# Antibody Fv variants against a DPANN fatty-acid binding domain protein

The target is the cytosolic fatty-acid binding proteins domain-containing protein from the DPANN group: MIYIIDSYAWVEYFLGSKKGEILKKLFLDSQNRFLTVECCLAEIKGWTLKNNQNFDEILKIIRANSTIMKIEEKDWISAAEHRFTQRKTQSDFGLIDAVLLTKQQALQCLIISRDKHFRGLKNVVFMG

The starting Fv, with VH and VL each numbered sequentially: VH: EVTLKESGPALVKPTQTLTLTCTFSGFGGSPNDIQIGWIRQPPGKALEWLANILRLNVKMYNPSLKNRLTISKDTSKNQVVLTMTNMDPVDTATYYCARLVNNFGDVWGQGTMVTVSS VL: DIQMTQSPSSLSASVGDRVTITCLASEDVDDDLAWYQQKPGKAPKLLIYAADKLQSGVPSRFSGSGSGTDYTLTISSLQPEDFATYYCQQVEEDPHTFGGGTKVEIK

Predicted starting complex, target first:
């Protein structure tokens, strides 16, 4: 299985929470592959600054367990369409969340997230 | 079976730095994988969370303590060390370490009483 | 910070009574909540984790329930050894705050 790990899913894993256990278990299965969208690195850096964590150590873990996926111009353009659709029912649906949906659709993969914006969406492993 | 023991001074003068050590044993995994939290309890008062150190060296601190806290592992000695600077009489408490599973303290040390007075 | 309000602050009950203790969070803690028992002069003991999961070795008369901001510890048939102070703790976000405690006295 191929999974896109969002920034909040990474944070649950780093915090060792009950919600993060699903990601910990998925890492143990060598048949699974994991992706991190590059803009999520900015969100994770923000979390490390707020919580006095060492980002360089955190980044090593992210790179050891996932592939950092570039966002191309076409992905940003497509994300605007996903965001517009989602904002019909979720007025605060963000652009980064829409990039995740764009990549999920293009790769036909799963998203792992605890973000309530993804609750009930197709092909999402919700951490809850 | 995991067991924990706190050690450190029973008496500290105001402004001094407190160093507490949590020695763990019976942990079946790598010592780097132990997760330890520190909690204190002033006499007759509620529990107060201080800090956690997790298996990925992620550290979490109570922000109300104004960065007076430092937590670290010494895995060669099976120890987790808490340092608290600028001690004050209000910091008089029993200090506990606890082994964490998903941030819940499932095994606790017996605690060590620290009195801060002149 | 998430504030945890326990009620009542103390109670007296007879052996065999059903006892409920509530914990109200100022924000949704999404089941990242534990209940601890503490007897005088002893360290806390984990009873319930993740809101409703019974810790190994804890008697089945203890149960946890609730969601969101409202959580309850229930002792279905109070025993003499249940004289203690009970604390809730949230671990959803820093600081991992405890409630103020509920002292249970046996009549």
């Amino acid at each position: 299985m191929i999974y896109i790990i969002d920034s909040y899913a990474w944070v649950e894993y780093f915090l060792g929470s009950k919600k993060g256990e699903i990601l910990k278990k998925l890492f143990l299965d060598s048949q699974n592959r994991f992706l991190t969208v590059e803009c999520c690195l900015a969100e994770i850096k923000g979390w490390t600054l707020k919580n006095n964590q060492n980002f360089d150590e955190i980044l090593k873990i992210i790179r050891a367990n996932s592939t950092i996926m570039k966002i191309e111009e076409k992905d940003w353009i497509s994300a605007a369409e996903h965001r517009f659709t989602q904002r019909k029912t979720q007025s605060d649906f963000g652009l980064i969340d829409a990039v995740l949906l764009t990549k999920q659709q293009a790769l036909q993969c799963l998203i792992i997230s605890r973000d309530k914006h993804f609750r009930g969406l197709k092909n999402v492993v919700f951490m809850g | 079976e995991v067991t924990l023991k706190e050690s450190g001074p029973a008496l500290v003068k105001p402004t001094q730095t407190l160093t507490l050590t949590c020695t763990f044993s019976g942990f079946g995994g790598s010592p780097n994988d132990i997760q330890i939290g520190w909690i204190r309890q002033p006499p007759g008062k509620a529990l107060e969370w201080l800090a956690n150190i997790l298996r990925l060296n992620v550290k979490m601190y109570n922000p109300s303590l104004k960065n007076r806290l430092t937590i670290s592992k010494d895995t060669s000695k099976n120890q987790v060390v808490l340092t608290m600077t600028n001690m004050d009489p209000v910091d008089t408490a029993t200090y506990y370490c606890a082994r964490l599973v998903n941030n819940f303290g499932d095994v606790w040390g017996q605690g060590t009483m620290v009195t801060v007075s002149s | 910070d998430i504030q945890m309000t326990q009620s009542p602050s103390s109670l007296s009950a007879s052996v065999g009574d059903r006892v409920t203790i509530t914990c109200l969070a100022s924000e949704d803690v999404d089941d990242d909540l534990a209940w601890y028992q503490q007897k005088p002069g002893k360290a806390p003991k984990l009873l319930i984790y993740a809101a409703d999961k019974l810790q190994s070795g804890v008697p089945s008369r203890f149960s946890g329930s609730g969601s969101g901001t409202d959580y309850t510890l229930t002792i279905s048939s109070l025993q003499p050894e249940d004289f203690a102070t009970y604390y809730c703790q949230q671990v959803e976000e820093d600081p991992h705050t405890f409630g103020g405690g509920t002292k249970v006295e046996i009549k």

All structures here are predicted, and every effect on binding is computed from them rather than measured.

1. Changing D to G at position 32 of VL gives a predicted loss against the starting design. The aspartate, in CDR-L1, forms a salt bridge with target K19, a helix residue that also pairs with VL D30 and E92. With glycine, the complex cannot be modelled with confidence, so there are no new contacts to read. Glycine removes the charge and loosens the backbone, and either could matter in this particular background. The starting design remains the current lead.

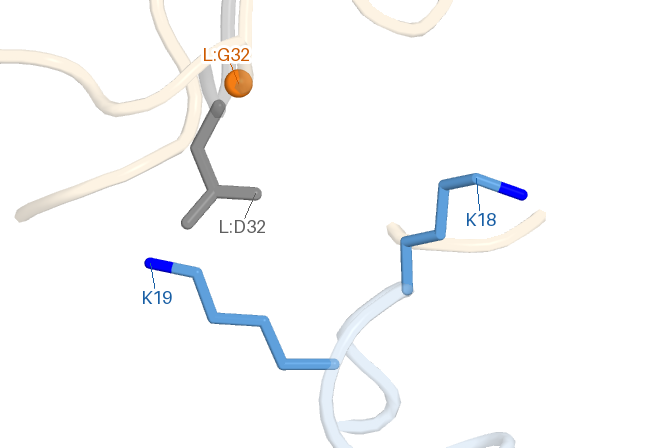
VL D to G at position 32, with the old side chain in gray, the new residue in orange and target K18 and K19 in blue. In every panel, a dashed line is a polar contact in that particular model; only those that persist from model to model count as bonds in the text.

2. M to W at position 60 of VH brings a large predicted loss. This CDR-H2 methionine rests against target L15, a hydrophobic contact well suited to a slim, flexible side chain. The tryptophan variant has no reliable placement on the target. Since tryptophan is also hydrophobic, the likely trouble is shape: a broad, rigid indole may not fit where methionine can bend into place.

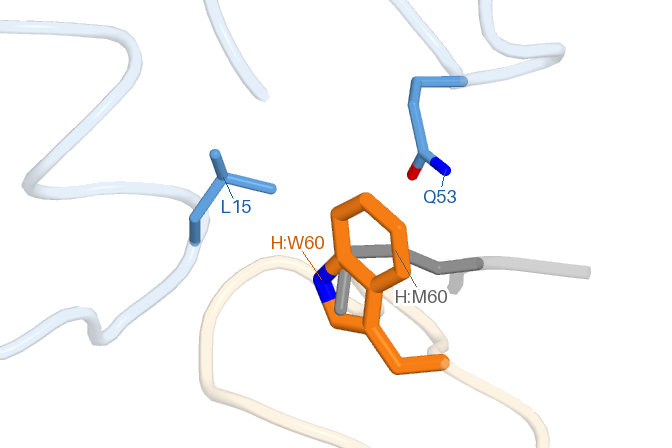
VH M to W at position 60, shown with target L15 and Q53.

3. This step changes E to Y at position 92 of VL, and the result is a predicted loss. From CDR-L3, the glutamate makes salt bridges to two basic target residues, K19 and the loop residue R114. The model with tyrosine is too uncertain to say where the ring goes. A neutral side chain can replace neither ion pair, which plausibly accounts for the loss.

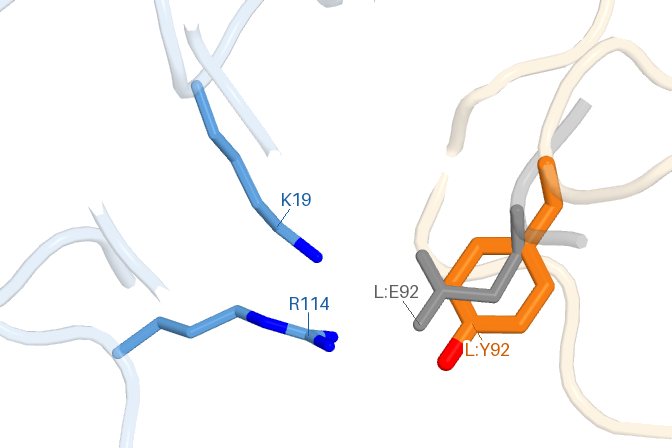
VL E to Y at position 92, shown with target K19 and R114.

4. With R to K at position 55 of VH, the prediction is a loss. The arginine, in CDR-H2, lies against target Y13 and K24, even though that puts two positive charges close together. Lysine keeps the charge, yet no dependable arrangement of the complex emerges. This suggests that arginine offers something beyond charge, perhaps its reach or its flat guanidinium group with several hydrogen-bond donors.

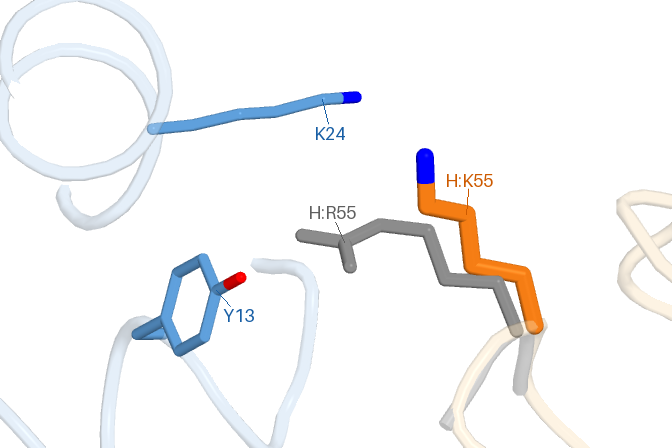
VH R to K at position 55, shown with target Y13 and K24.

5. Changing D to Y at position 94 of VL produces a predicted gain. The CDR-L3 aspartate has no consistent contact with the target, whereas the tyrosine settles against target L15, joining VH L54 and M60 around that leucine. Elsewhere, VH M60 picks up a contact with target N51, while VH N102 loses its hydrogen bonds to target E21 and to the backbone of target G16 and S17. The added packing seems to outweigh those polar contacts. The variant with VL Y94 becomes the current lead.

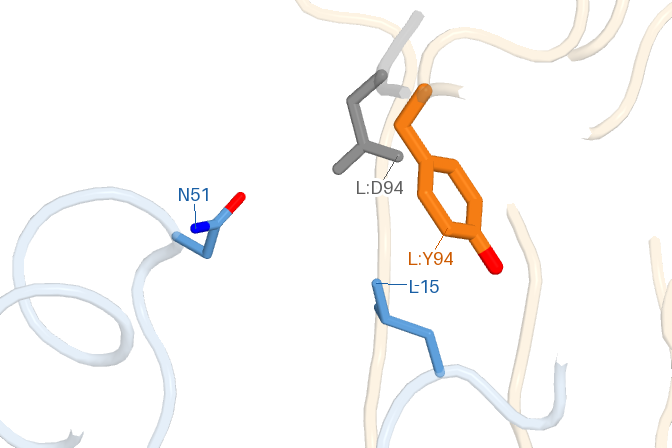
VL D to Y at position 94, shown with target L15 and N51.

6. N to T at position 102 of VH yields a predicted gain over the current lead. In this CDR-H3 position, both residues sit against target S17, K18 and E21, so the local contacts do not explain the difference. What is new is a salt bridge between VL D32 and target K18. One reading is that the asparagine, having already lost its hydrogen bonds, is cheap to replace, and the compact threonine lets that lysine turn toward VL. VH T102 is carried forward with VL Y94.

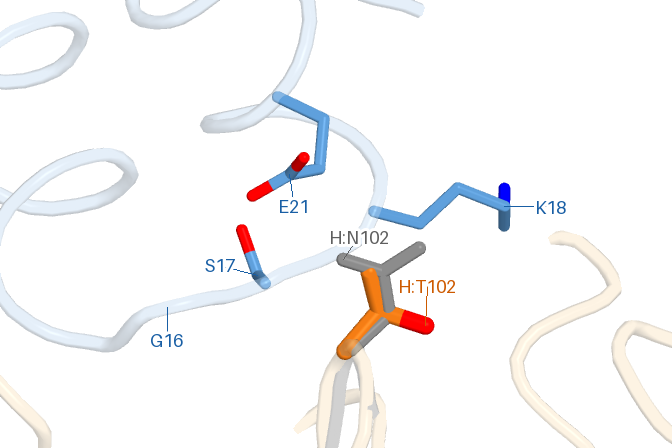
VH N to T at position 102, shown with target G16, S17, K18 and E21.

7. D to G at position 32 of VL, now made in the current lead, leaves predicted binding about the same. The aspartate's salt bridges to target K18 and K19 both go, the glycine makes no lasting contact, and VL E92 comes close to the like charge of target E12. These contacts do not explain why the change is tolerated, and the result argues against crediting step 6 to the new salt bridge alone. The same change is a loss in step 1, so the interface may now depend less on this aspartate. The current lead keeps VL D32.

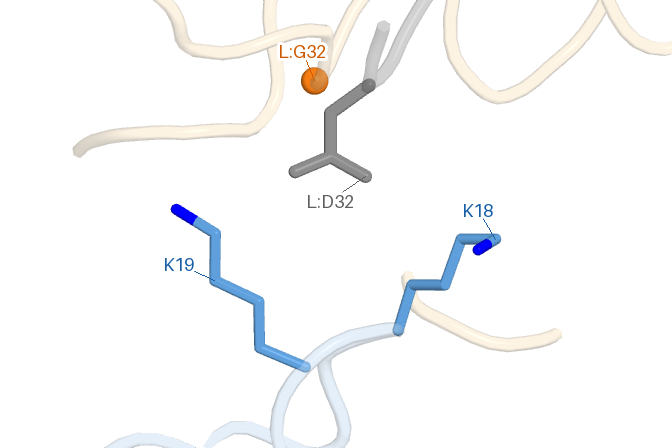
VL D to G at position 32, shown with target K18 and K19.

8. Changing R to V at position 55 of VH leads to a large predicted loss. In the current lead, the arginine donates a hydrogen bond to the backbone of target Y13 and lies alongside target K24. Valine only grazes target F14. Any relief from removing the positive charge beside that lysine is apparently small next to the cost of the lost contacts. Together with step 4, this points to a need for arginine's length and hydrogen-bonding geometry.

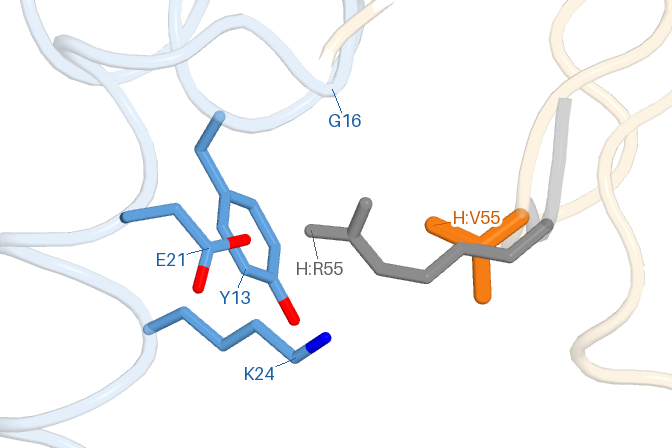
VH R to V at position 55, shown with target Y13, G16, E21 and K24.

9. For V to K at position 58 of VH, the predicted loss is large. The CDR-H2 valine makes a nonpolar contact with F14, on a target helix. The lysine variant gives no trustworthy model of the complex. A reasonable inference is that a long, charged side chain is poorly accommodated against this hydrophobic surface, where it would have to shed water.

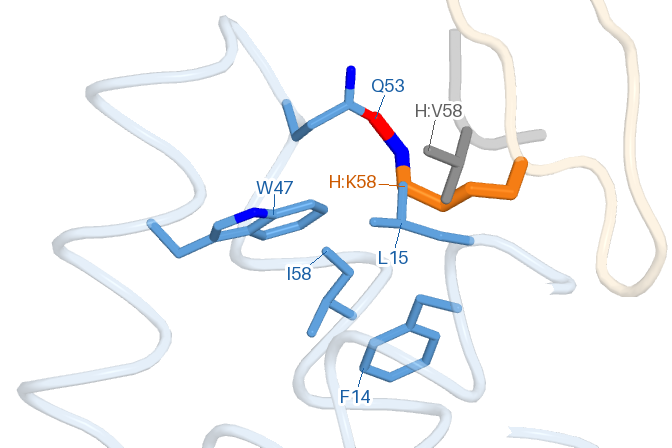
VH V to K at position 58, shown with target F14, L15, W47, Q53 and I58.

10. V to Q at position 58 of VH comes out as a predicted loss. Glutamine still lies against target F14, and VH R55 even gains a hydrogen bond to target Y13, so the contacts alone do not account for it. Across the three residues seen here, valine ranks above neutral glutamine, and charged lysine does worst. That order would fit a site that prefers a compact, nonpolar side chain.

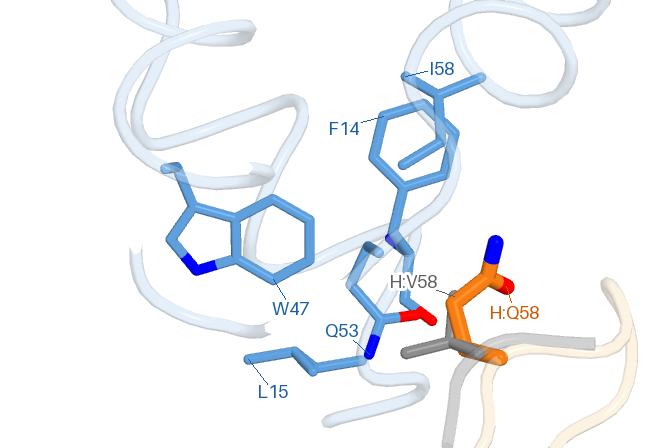
VH V to Q at position 58, shown with target F14, L15, W47, Q53 and I58.

11. This step changes M to V at position 60 of VH, for a predicted loss. Methionine spans target L15 and N51 in the current lead, while valine just brushes the leucine and no longer reaches the asparagine. Valine is nonpolar but appears too short. With the tryptophan of step 2 in mind, the position seems to need reach without much bulk.

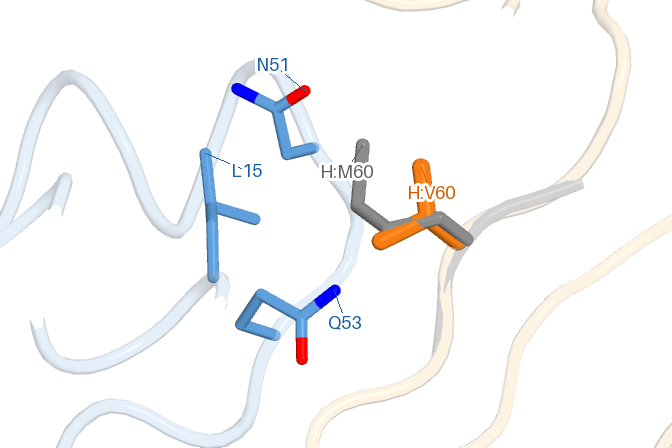
VH M to V at position 60, shown with target L15, N51 and Q53.

12. L to K at position 54 of VH causes a large predicted loss. The leucine, in CDR-H2, is part of the hydrophobic group around target L15. Lysine gives up that contact and lies instead against target G16, in the adjoining loop. The change probably costs twice, removing a leucine-to-leucine contact and bringing in a charge that finds no acidic partner on the target.

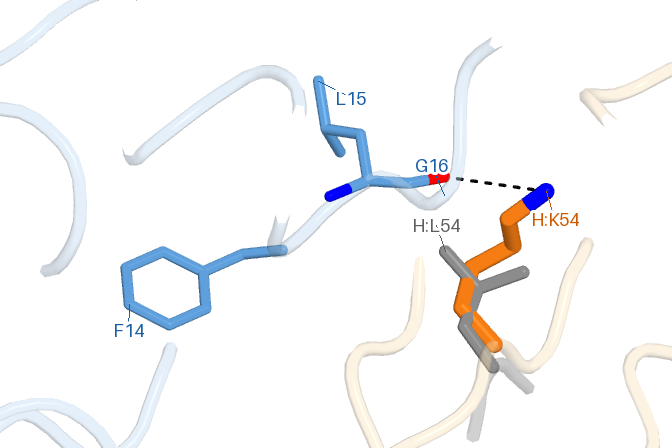
VH L to K at position 54, shown with target F14, L15 and G16.

13. With M to T at position 60 of VH, the model predicts a large loss. Like valine, threonine makes only a glancing contact with target L15 and none with target N51. In addition, VL A50 in CDR-L2 loses its contact with target K18. Threonine and valine are close in size and shape, so the heavier penalty may come from putting a hydroxyl beside the target leucine. Methionine ranks above all three replacements and stays.

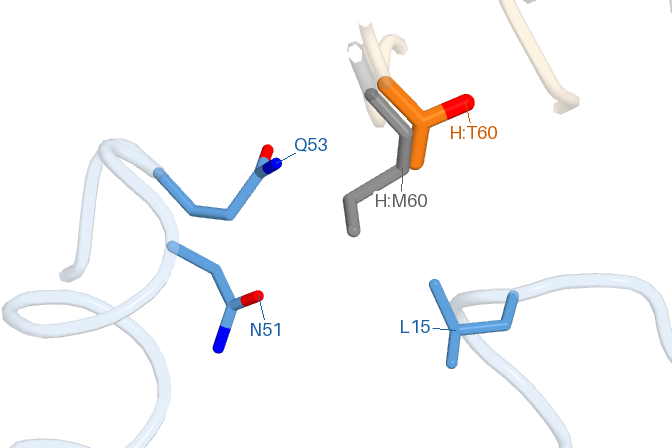
VH M to T at position 60, shown with target L15, N51 and Q53.

14. Changing D to Y at position 30 of VL results in a predicted loss. The CDR-L1 aspartate forms a salt bridge with target K19, whereas the tyrosine only skims target K18 and K19. As at VL position 92, an aromatic ring seems a poor exchange for a carboxylate that faces this basic patch. The acid replaced by tyrosine in step 5, by contrast, has no salt bridge with the target to lose.

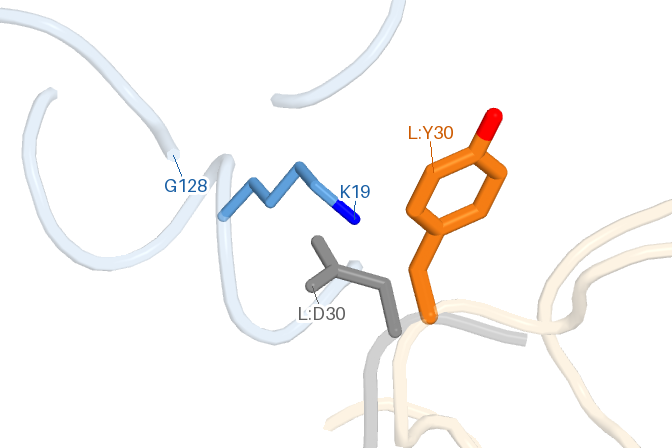
VL D to Y at position 30, shown with target K19 and G128.

15. L to F at position 56 of VH gives a predicted gain. Both side chains reach from CDR-H2 to the same three target helix residues, Y13, F14 and I61. With the partners unchanged, the benefit presumably lies in the fit: the larger, flat ring may cover this hydrophobic patch more fully and interact favorably with its two aromatic residues. VH F56 joins the current lead.

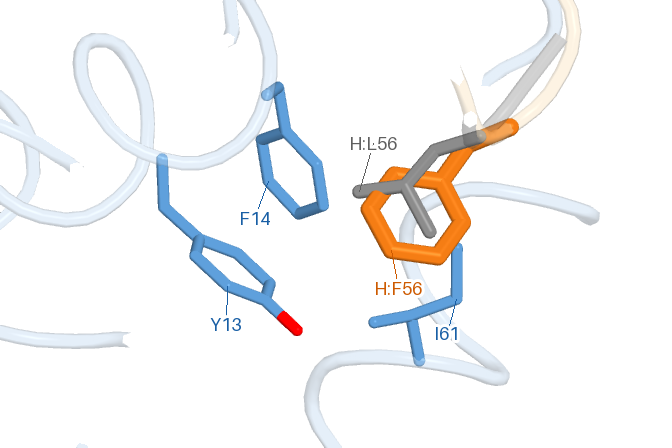
VH L to F at position 56, shown with target Y13, F14 and I61.

The best design overall combines VL Y94, VH T102 and VH F56, and has a confidently modelled interface and a large predicted gain over the start: VH: EVTLKESGPALVKPTQTLTLTCTFSGFGGSPNDIQIGWIRQPPGKALEWLANILRFNVKMYNPSLKNRLTISKDTSKNQVVLTMTNMDPVDTATYYCARLVTNFGDVWGQGTMVTVSS VL: DIQMTQSPSSLSASVGDRVTITCLASEDVDDDLAWYQQKPGKAPKLLIYAADKLQSGVPSRFSGSGSGTDYTLTISSLQPEDFATYYCQQVEEYPHTFGGGTKVEIK

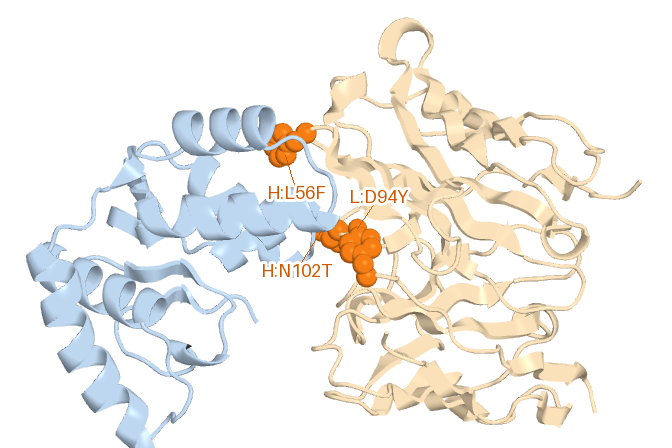
The whole final complex, with the target in pale blue, the binder in pale orange and the side chains that differ from the start as orange spheres.

The predictions favor a binder that covers the target's hydrophobic helix surface with CDR-H2. That means phenylalanine at VH 56 against target Y13, F14 and I61, leucine at VH 54 against target L15, and a long, flexible methionine at VH 60 spanning target L15 and N51. They also favor a small nonpolar valine at VH 58, tyrosine at VL 94 and arginine at VH 55. The case for these three rests on the comparisons between variants, because in the final model the first two make no steady contact and the arginine shows only its closeness to target K24.

At the target's basic patch, the favored side chains are acidic. VL D30 pairs with target K19, and VL E92 with target K19 and R114. VL D32 bridges target K18 and K19, though it appears dispensable once VL Y94 and VH T102 are present. Threonine is preferred to asparagine at VH 102, against target S17, K18 and E21. Two hydrogen bonds appear in both the starting and final models but are not probed by any change: VH N103 to the backbone of target L15, and the backbone of VH K59 to target Q53.

For predicted binding, the things to avoid are lysine at VH 54, charged or polar side chains at VH 58, bulky or short branched residues at VH 60, lysine or valine in place of VH R55, and tyrosine in place of the salt-bridging acids at VL 30 and 92.